Scientist: How does a binder grip a helical surface where small nonpolar patches lie among acidic and basic side chains? The target is globin-like protein 26 from Caenorhabditis elegans.

Target: GSSTSTPAPPPKKNKPEGRKADNQILNSYQKSIVRNAWRHMSQKGPSNCGSTITRRMMARKSTIGDILDRSTLDYHNLQIVEFLQKVMQSLDEPDKISKLCQEIGQKHAKYRRSKGMKIDYWDKLGEAITETIREYQGWKIHRESLRAATVLVSYVVDQLRFGYSRGLHVQGSRETKEDDEE

Starting minibinder: MSKREEILAILDEIEELVKTVKLPESERKEFNEFLKAARERLKNKGDRGLDFKLYLAKSYFEYIMKFAKAQ

Modelled complex:
């Protein structure tokens, strides 16, 4: 008698209820997938994947290109690579990722007035990062790679947007309310 | 049709495909987890970030369609 239905084991770790300090956004397997993807992306030079991400952002919303000029573009590419490196180094520490993202998002609120940066910038960043991760994972799309990237990038974009919105409210919420509504 | 409604329609289509397409159990579980998370995020955060949410929904639809077309 071997007709026993053995359920597949849960993902590598089953989190007990109430462990907010251990609220991991990725399980250990998903972290390894994302780290491996990042290693492949960064092996072609950090500015290479950054330029791809920036180019994809501009293709998705042309006004992003109006914000960036030649010297700003190179800096933007480098800042994206440095940001992603910090995220990848902190996969075991989601609170550290959140703090980093919120600080960066808040810092960018000043560009609302000075450069016309809008909140949907973060959406275009998320789309570009996700698409680039999928491309560097190669010619075959692993569902697991798409899932891991989706979970991580959704968290990152949400935290960036939250920080940006807080920054807008601090600097002049009475004068720019429409921009938050879109 | 609003962007929120467009996303929900795509999620509904994915949900139907999960029920009708032959999928390995691990893939079926992952699609169902995506659907649950996507609906919860759409419900809890209003209309912010809808462009990215639409991109993700379309990406998952294209992915499940690979299973539908292959078999």

Colleague: It has to cover those patches while accommodating the charges. All structures and effects on binding here are computed by a predictive model, not measured.

Scientist: Each step mutates the parent sequence, the best binder so far. Is S26Y/E27T/E33D/F34V predicted to be an improvement?

Colleague: No, a large step backward, with no reliable placement on the target. Binder E27 and E33 originally form salt bridges with target R143 and R147. Disturbing those may matter, but no mutation is isolated.

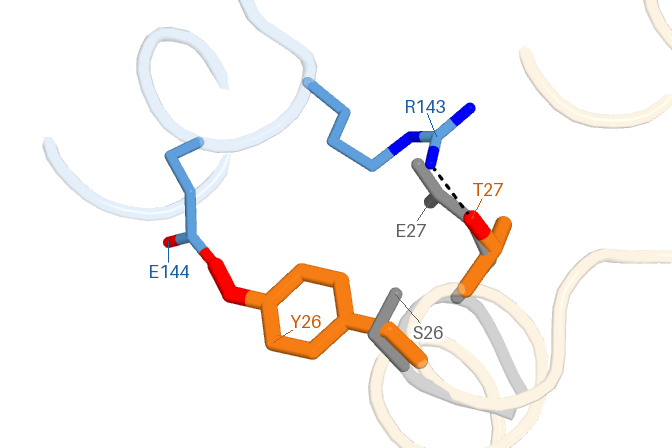
S26Y/E27T near target R143 and E144, with old side chains gray, new ones orange and target residues blue. The close-ups each come from a single predicted structure, whose polar contacts are dashed; some don't hold up in repeat predictions, and the text doesn't count them.

Scientist: If we introduce Y63M, should we expect improvement?

Colleague: No, expect a decline. The tyrosine rests against target R143, and with methionine the binding mode is uncertain, so this parent may need the ring.

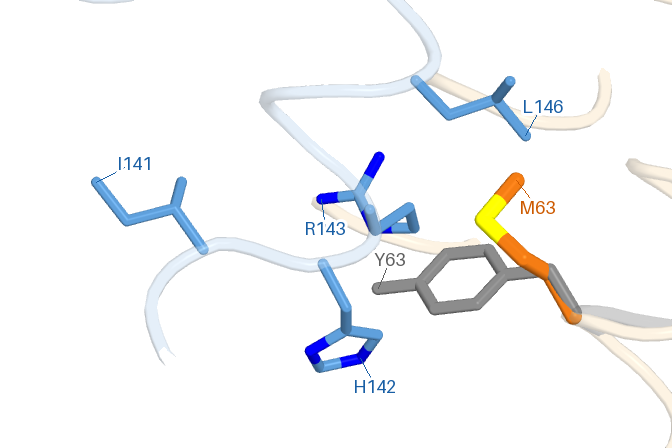
Y63M near target I141, H142, R143 and L146.

Scientist: Is binding lost with R48E?

Colleague: Yes, predicted binding declines. This loop arginine lies against target R161, so glutamate looks complementary, yet no dependable complex emerges. The contacts don't explain it.

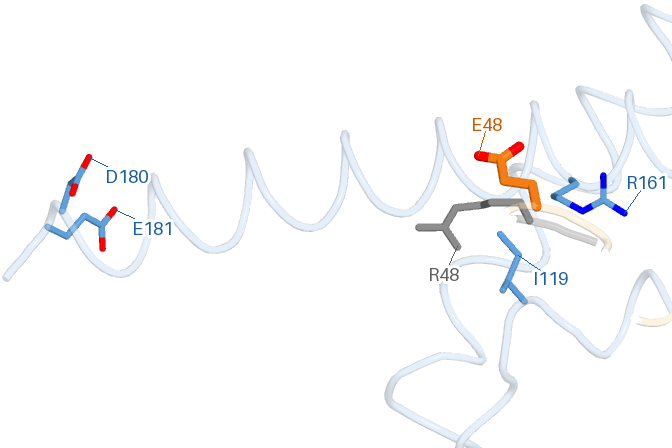
R48E near target I119 and R161.

Scientist: Is R48E/S59L predicted to beat the parent sequence?

Colleague: Yes, and it becomes the parent. Binder E48 forms a salt bridge with target R161, while position 59 trades a hydrogen bond to target R134 for packing. Since R48E alone declines, leucine appears to make the difference, perhaps by covering arginine's nonpolar stem.

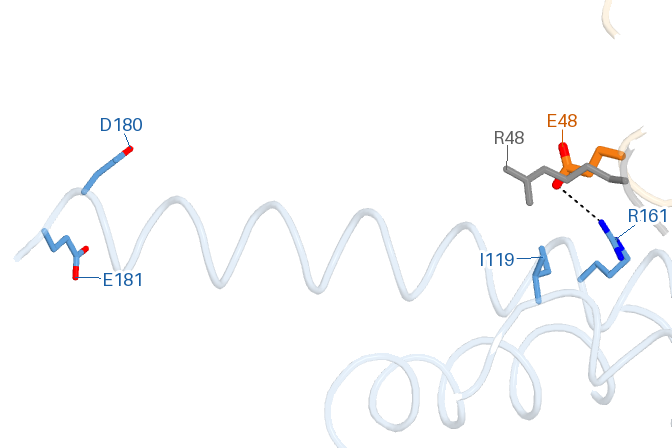
R48E beside target I119 and R161.

Scientist: Should we expect a gain from L8E/F31Y/R41Y/A70E?

Colleague: Yes, improvement is expected, and all four carry forward. Binder Y41 hydrogen-bonds to target R161, where the arginine had no lasting contact. Binder Y31 eases away from target R147, binder E70 grazes target R143, and position 8 stays outside the interface. Salt bridges also appear elsewhere, to target K124 and R134, so credit can't be assigned.

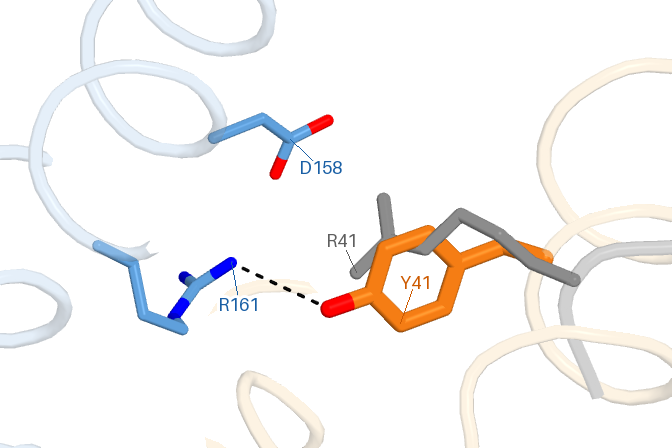
R41Y near target D158 and R161, with the old binder overlaid on the new pose.

Scientist: Does binding suffer with E48Q/L56Y?

Colleague: Yes, predicted binding falls sharply. Binder Q48 adds a hydrogen bond to target S165, and binder Y56 reaches beyond leucine's partner, target T150, to target T130, V153 and S154. But hydrogen bonds elsewhere, to target D123 and T150, disappear. The larger ring may unsettle its neighbours.

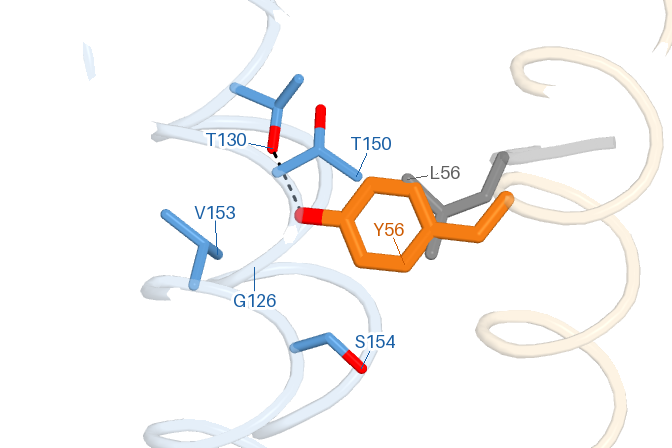
L56Y among target T130, T150, V153 and S154.

Scientist: Is F52N/F67L a predicted improvement?

Colleague: No, a major setback, leaving no convincing arrangement. Binder F52 normally nestles between target helices, against G126, V153 and V157 among others, while binder F67 leans on target R143. A small, polar asparagine probably can't replace that nonpolar packing, though F67L may contribute.

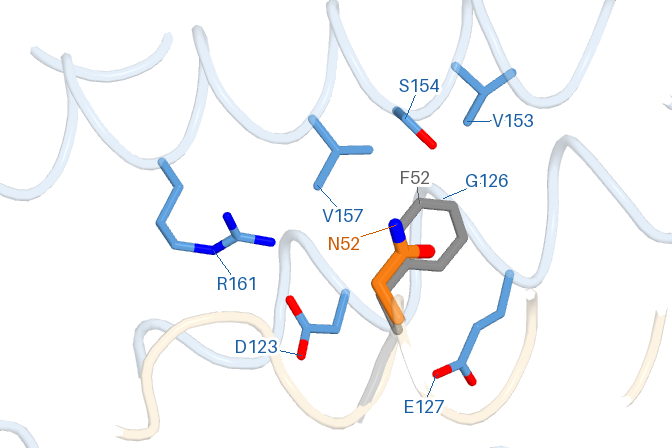
F52N overlaid on the earlier pose, near target D123, G126, V153 and V157.

Scientist: If we introduce Y63M into this parent, should we expect improvement?

Colleague: Yes, expect a gain, and methionine stays. The tyrosine here hydrogen-bonds to target R134 and contacts target W139, H142 and L146, whereas methionine settles against target L146 and R147. The same mutation hurts the starting design, so its value apparently depends on the surrounding residues.

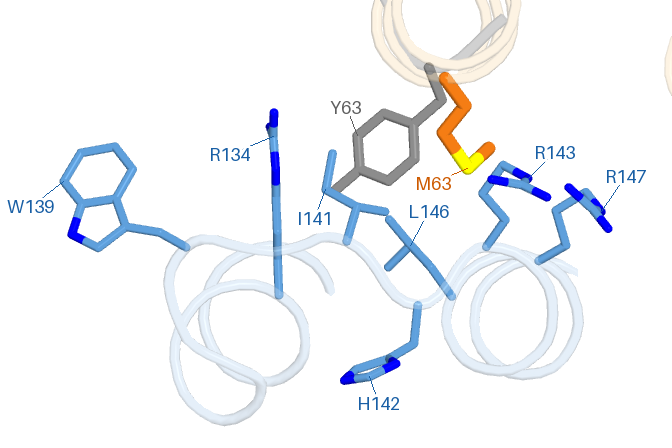
Y63M near target R134, W139, L146 and R147.

Scientist: Is binding lost with Y55R/M63D?

Colleague: Yes, a steep decline is predicted, and the binder shifts. Binder Y55 had lain across target R60, E127, T130 and E131, hydrogen-bonding to the last. Arginine instead puts positive charge near target R60, which probably repels it. Binder D63 swaps packing for salt bridges to target R143 and R147, without rescuing the variant.

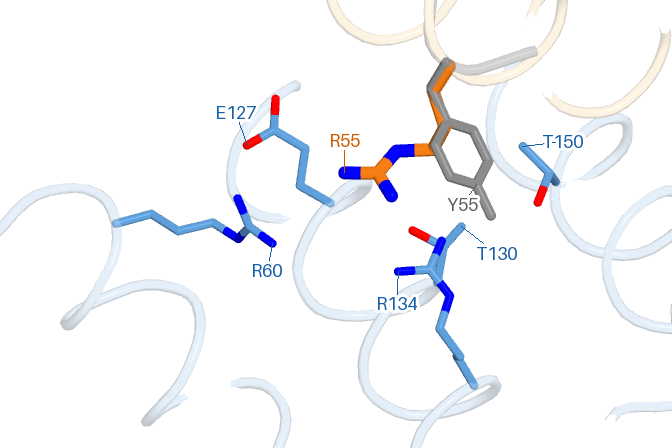
Y55R near target R60, E127 and T130, with the old binder overlaid on the new pose.

Scientist: Is E48I/L50A/L56Y/L59M predicted to do better?

Colleague: No, far worse, and its placement is unresolved. Positions 48 and 50 only skim the target in the parent, but binder L56 covers target T150, and binder L59 covers target R134 and L146. Replacing those two leucines is a plausible cause.

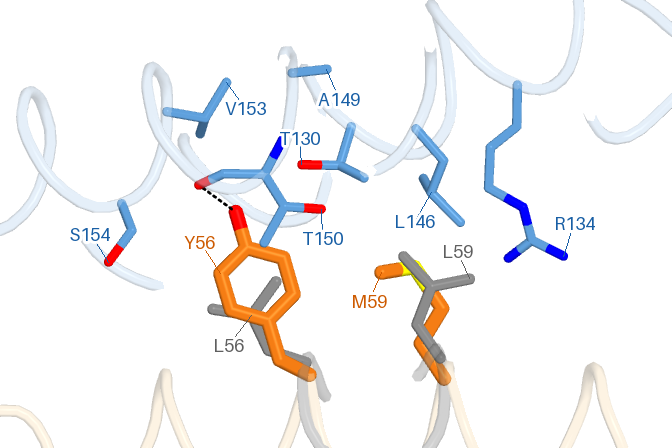
L56Y/L59M near target R134, L146 and T150.

Scientist: Should we expect E30D/M63E to help?

Colleague: No, expect no meaningful change, so the parent stands. Binder D30 keeps the salt bridge to target R147, while binder E63 only brushes target R134, R143 and L146. Nearby positive charge might offset the loss of methionine's packing.

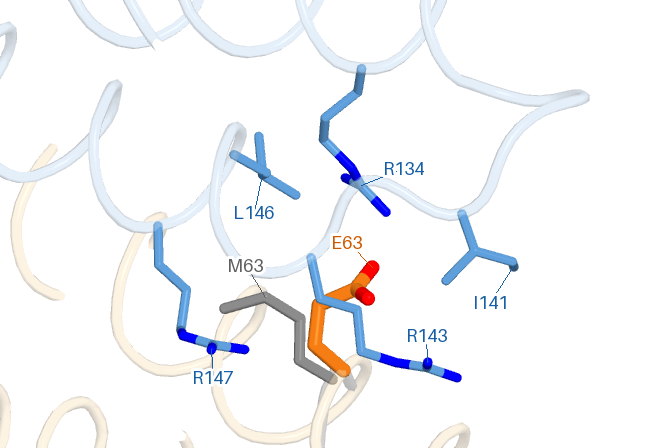
M63E near target R134, R143, L146 and R147.

Scientist: Does G49S/L59E cost binding?

Colleague: Yes, predicted binding drops heavily. Serine adds a hydrogen bond to target D123, and glutamate replaces leucine's packing with a salt bridge to target R134. However, the binder moves, and its Y41 and Y55 lose their hydrogen bonds. The new polar contacts seem a poor trade for the original fit.

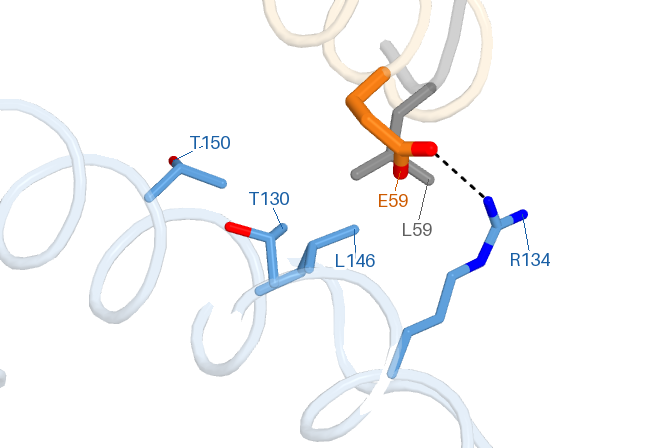
L59E near target R134 and L146.

Scientist: Is E48V/F67T predicted to improve on the parent?

Colleague: No, it is a large step backward. Valine sits against target R161, which glutamate only grazed, and threonine hydrogen-bonds to target R143 in place of phenylalanine's packing. The binder shifts, but these contacts don't explain so large a loss.

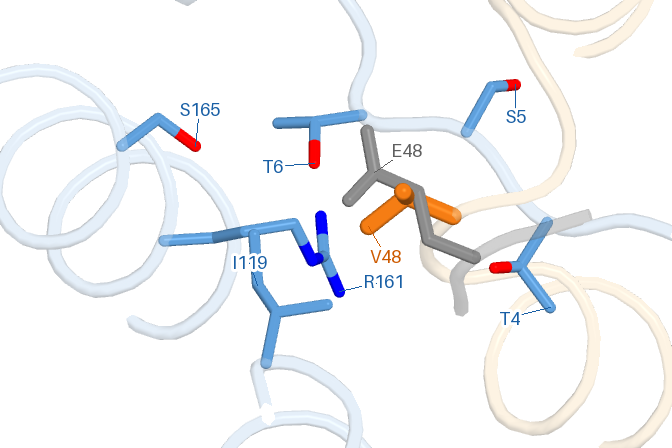
E48V near target I119, R161 and S165.

Scientist: With Y60W/K66E, should we expect a better binder?

Colleague: Yes, improvement is expected, making this the parent sequence. Tryptophan retains the hydrogen bond to target T150 and packing against target R147, and its larger ring reaches target V151. Position 66, previously out of contact, now brings an acid to the fringe of target K140 and R143. Either mutation could help.

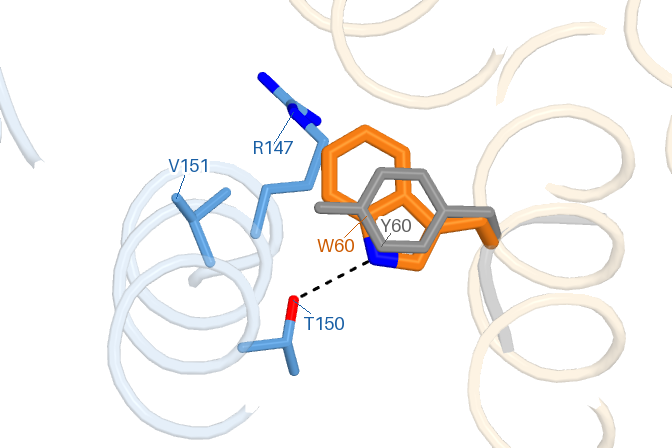
Y60W near target R147, T150 and V151, with the old binder overlaid on the new pose.

Scientist: Is binding lost with Y31K/Y41V/K53I/Y55F?

Colleague: Yes, a severe loss is predicted, with no trustworthy complex. The mutations remove groups that hydrogen-bond in the parent: binder Y41 to target R161, binder Y55 to target E131, and binder K53 to target S154. That lysine also pairs with target D158. At position 31, a positive charge replaces a ring beside target R147. Any of these could contribute.

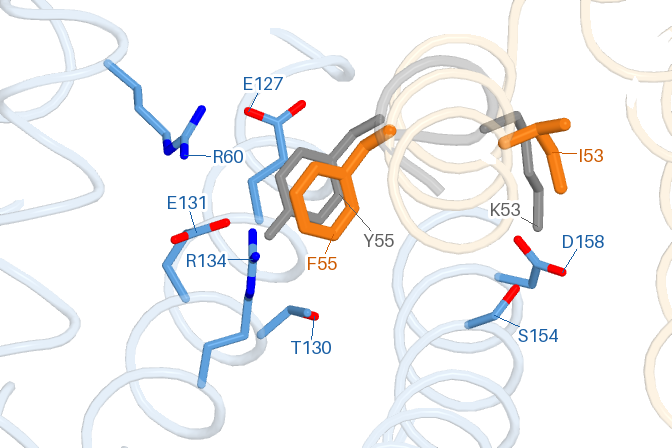
K53I/Y55F overlaid on the earlier pose, near target E131, S154 and D158.

Scientist: Is E30N/K36H/Y55G/L56V predicted to be an advance?

Colleague: No, it falls far behind. Asparagine gives up the salt bridge to target R147, glycine loses tyrosine's contacts with target E127, T130 and E131, and the shorter valine scarcely reaches target T150. Position 36 stays out of contact. The thinner interface probably explains the drop.

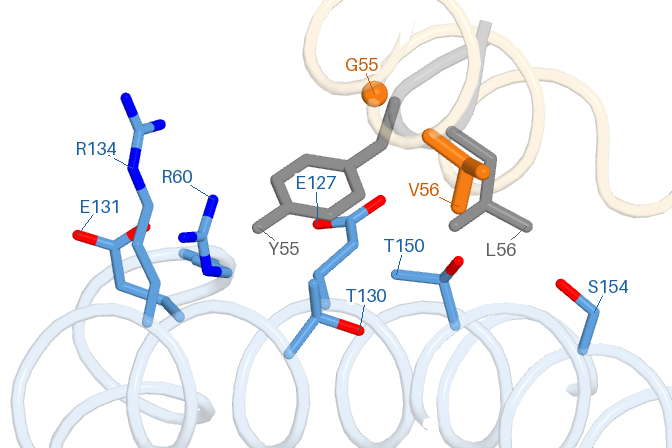
Y55G/L56V near target E127, T130, E131 and T150.

Scientist: If we introduce E30D/Y31V/Y41L/E48L, should we expect improvement?

Colleague: No, expect a large decline, with no clear binding mode. In the parent, binder E30 and Y31 engage target R147, binder Y41 bonds to target R161, and binder E48 touches target I119. E30D is tolerated alongside M63E, so suspicion leans toward the other three mutations.

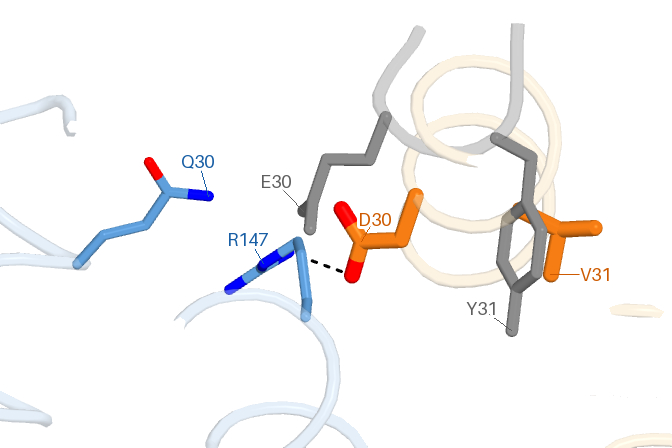
E30D/Y31V near target Q30 and R147.

Scientist: Which design comes out best overall?

Colleague: The one carrying L8E/F31Y/R41Y/R48E/S59L/Y60W/Y63M/K66E/A70E. It is predicted to bind far better than the start, with a confidently modelled interface.

Final sequence: MSKREEIEAILDEIEELVKTVKLPESERKEYNEFLKAAREYLKNKGDEGLDFKLYLAKLWFEMIMEFAKEQ

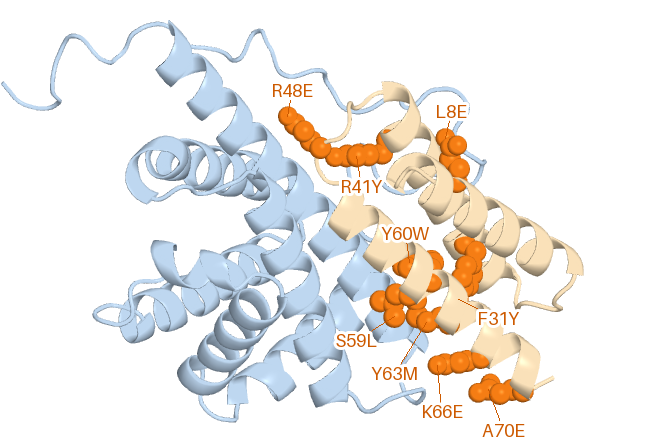
The final complex, with the target pale blue, the binder pale orange and side chains that differ from the start as orange spheres.

Scientist: What does this target want from a binder?

Colleague: The predictions favor a helix with an aromatic and aliphatic face. Binder F52 fits against target G126, V153 and V157, and binder Y55 spans target E127, T130 and E131. Leucines at 56 and 59 cover target T150, R134 and L146, and binder W60 reaches target V151. Methionine suits position 63 only in some backgrounds.

Around that face, they favor polar partners: binder acids at 27, 30, 62 and 70 for target R147, R134 and R143, binder D51 for target K124, binder K53 for target D158, and binder Y41 for target R161.

They disfavor variants that shrink 52 or 55, put arginine at 55 or tyrosine at 56, or charge 59, although that evidence comes from combined mutations. Avoid adding a salt bridge or hydrogen bond at the expense of the surrounding fit.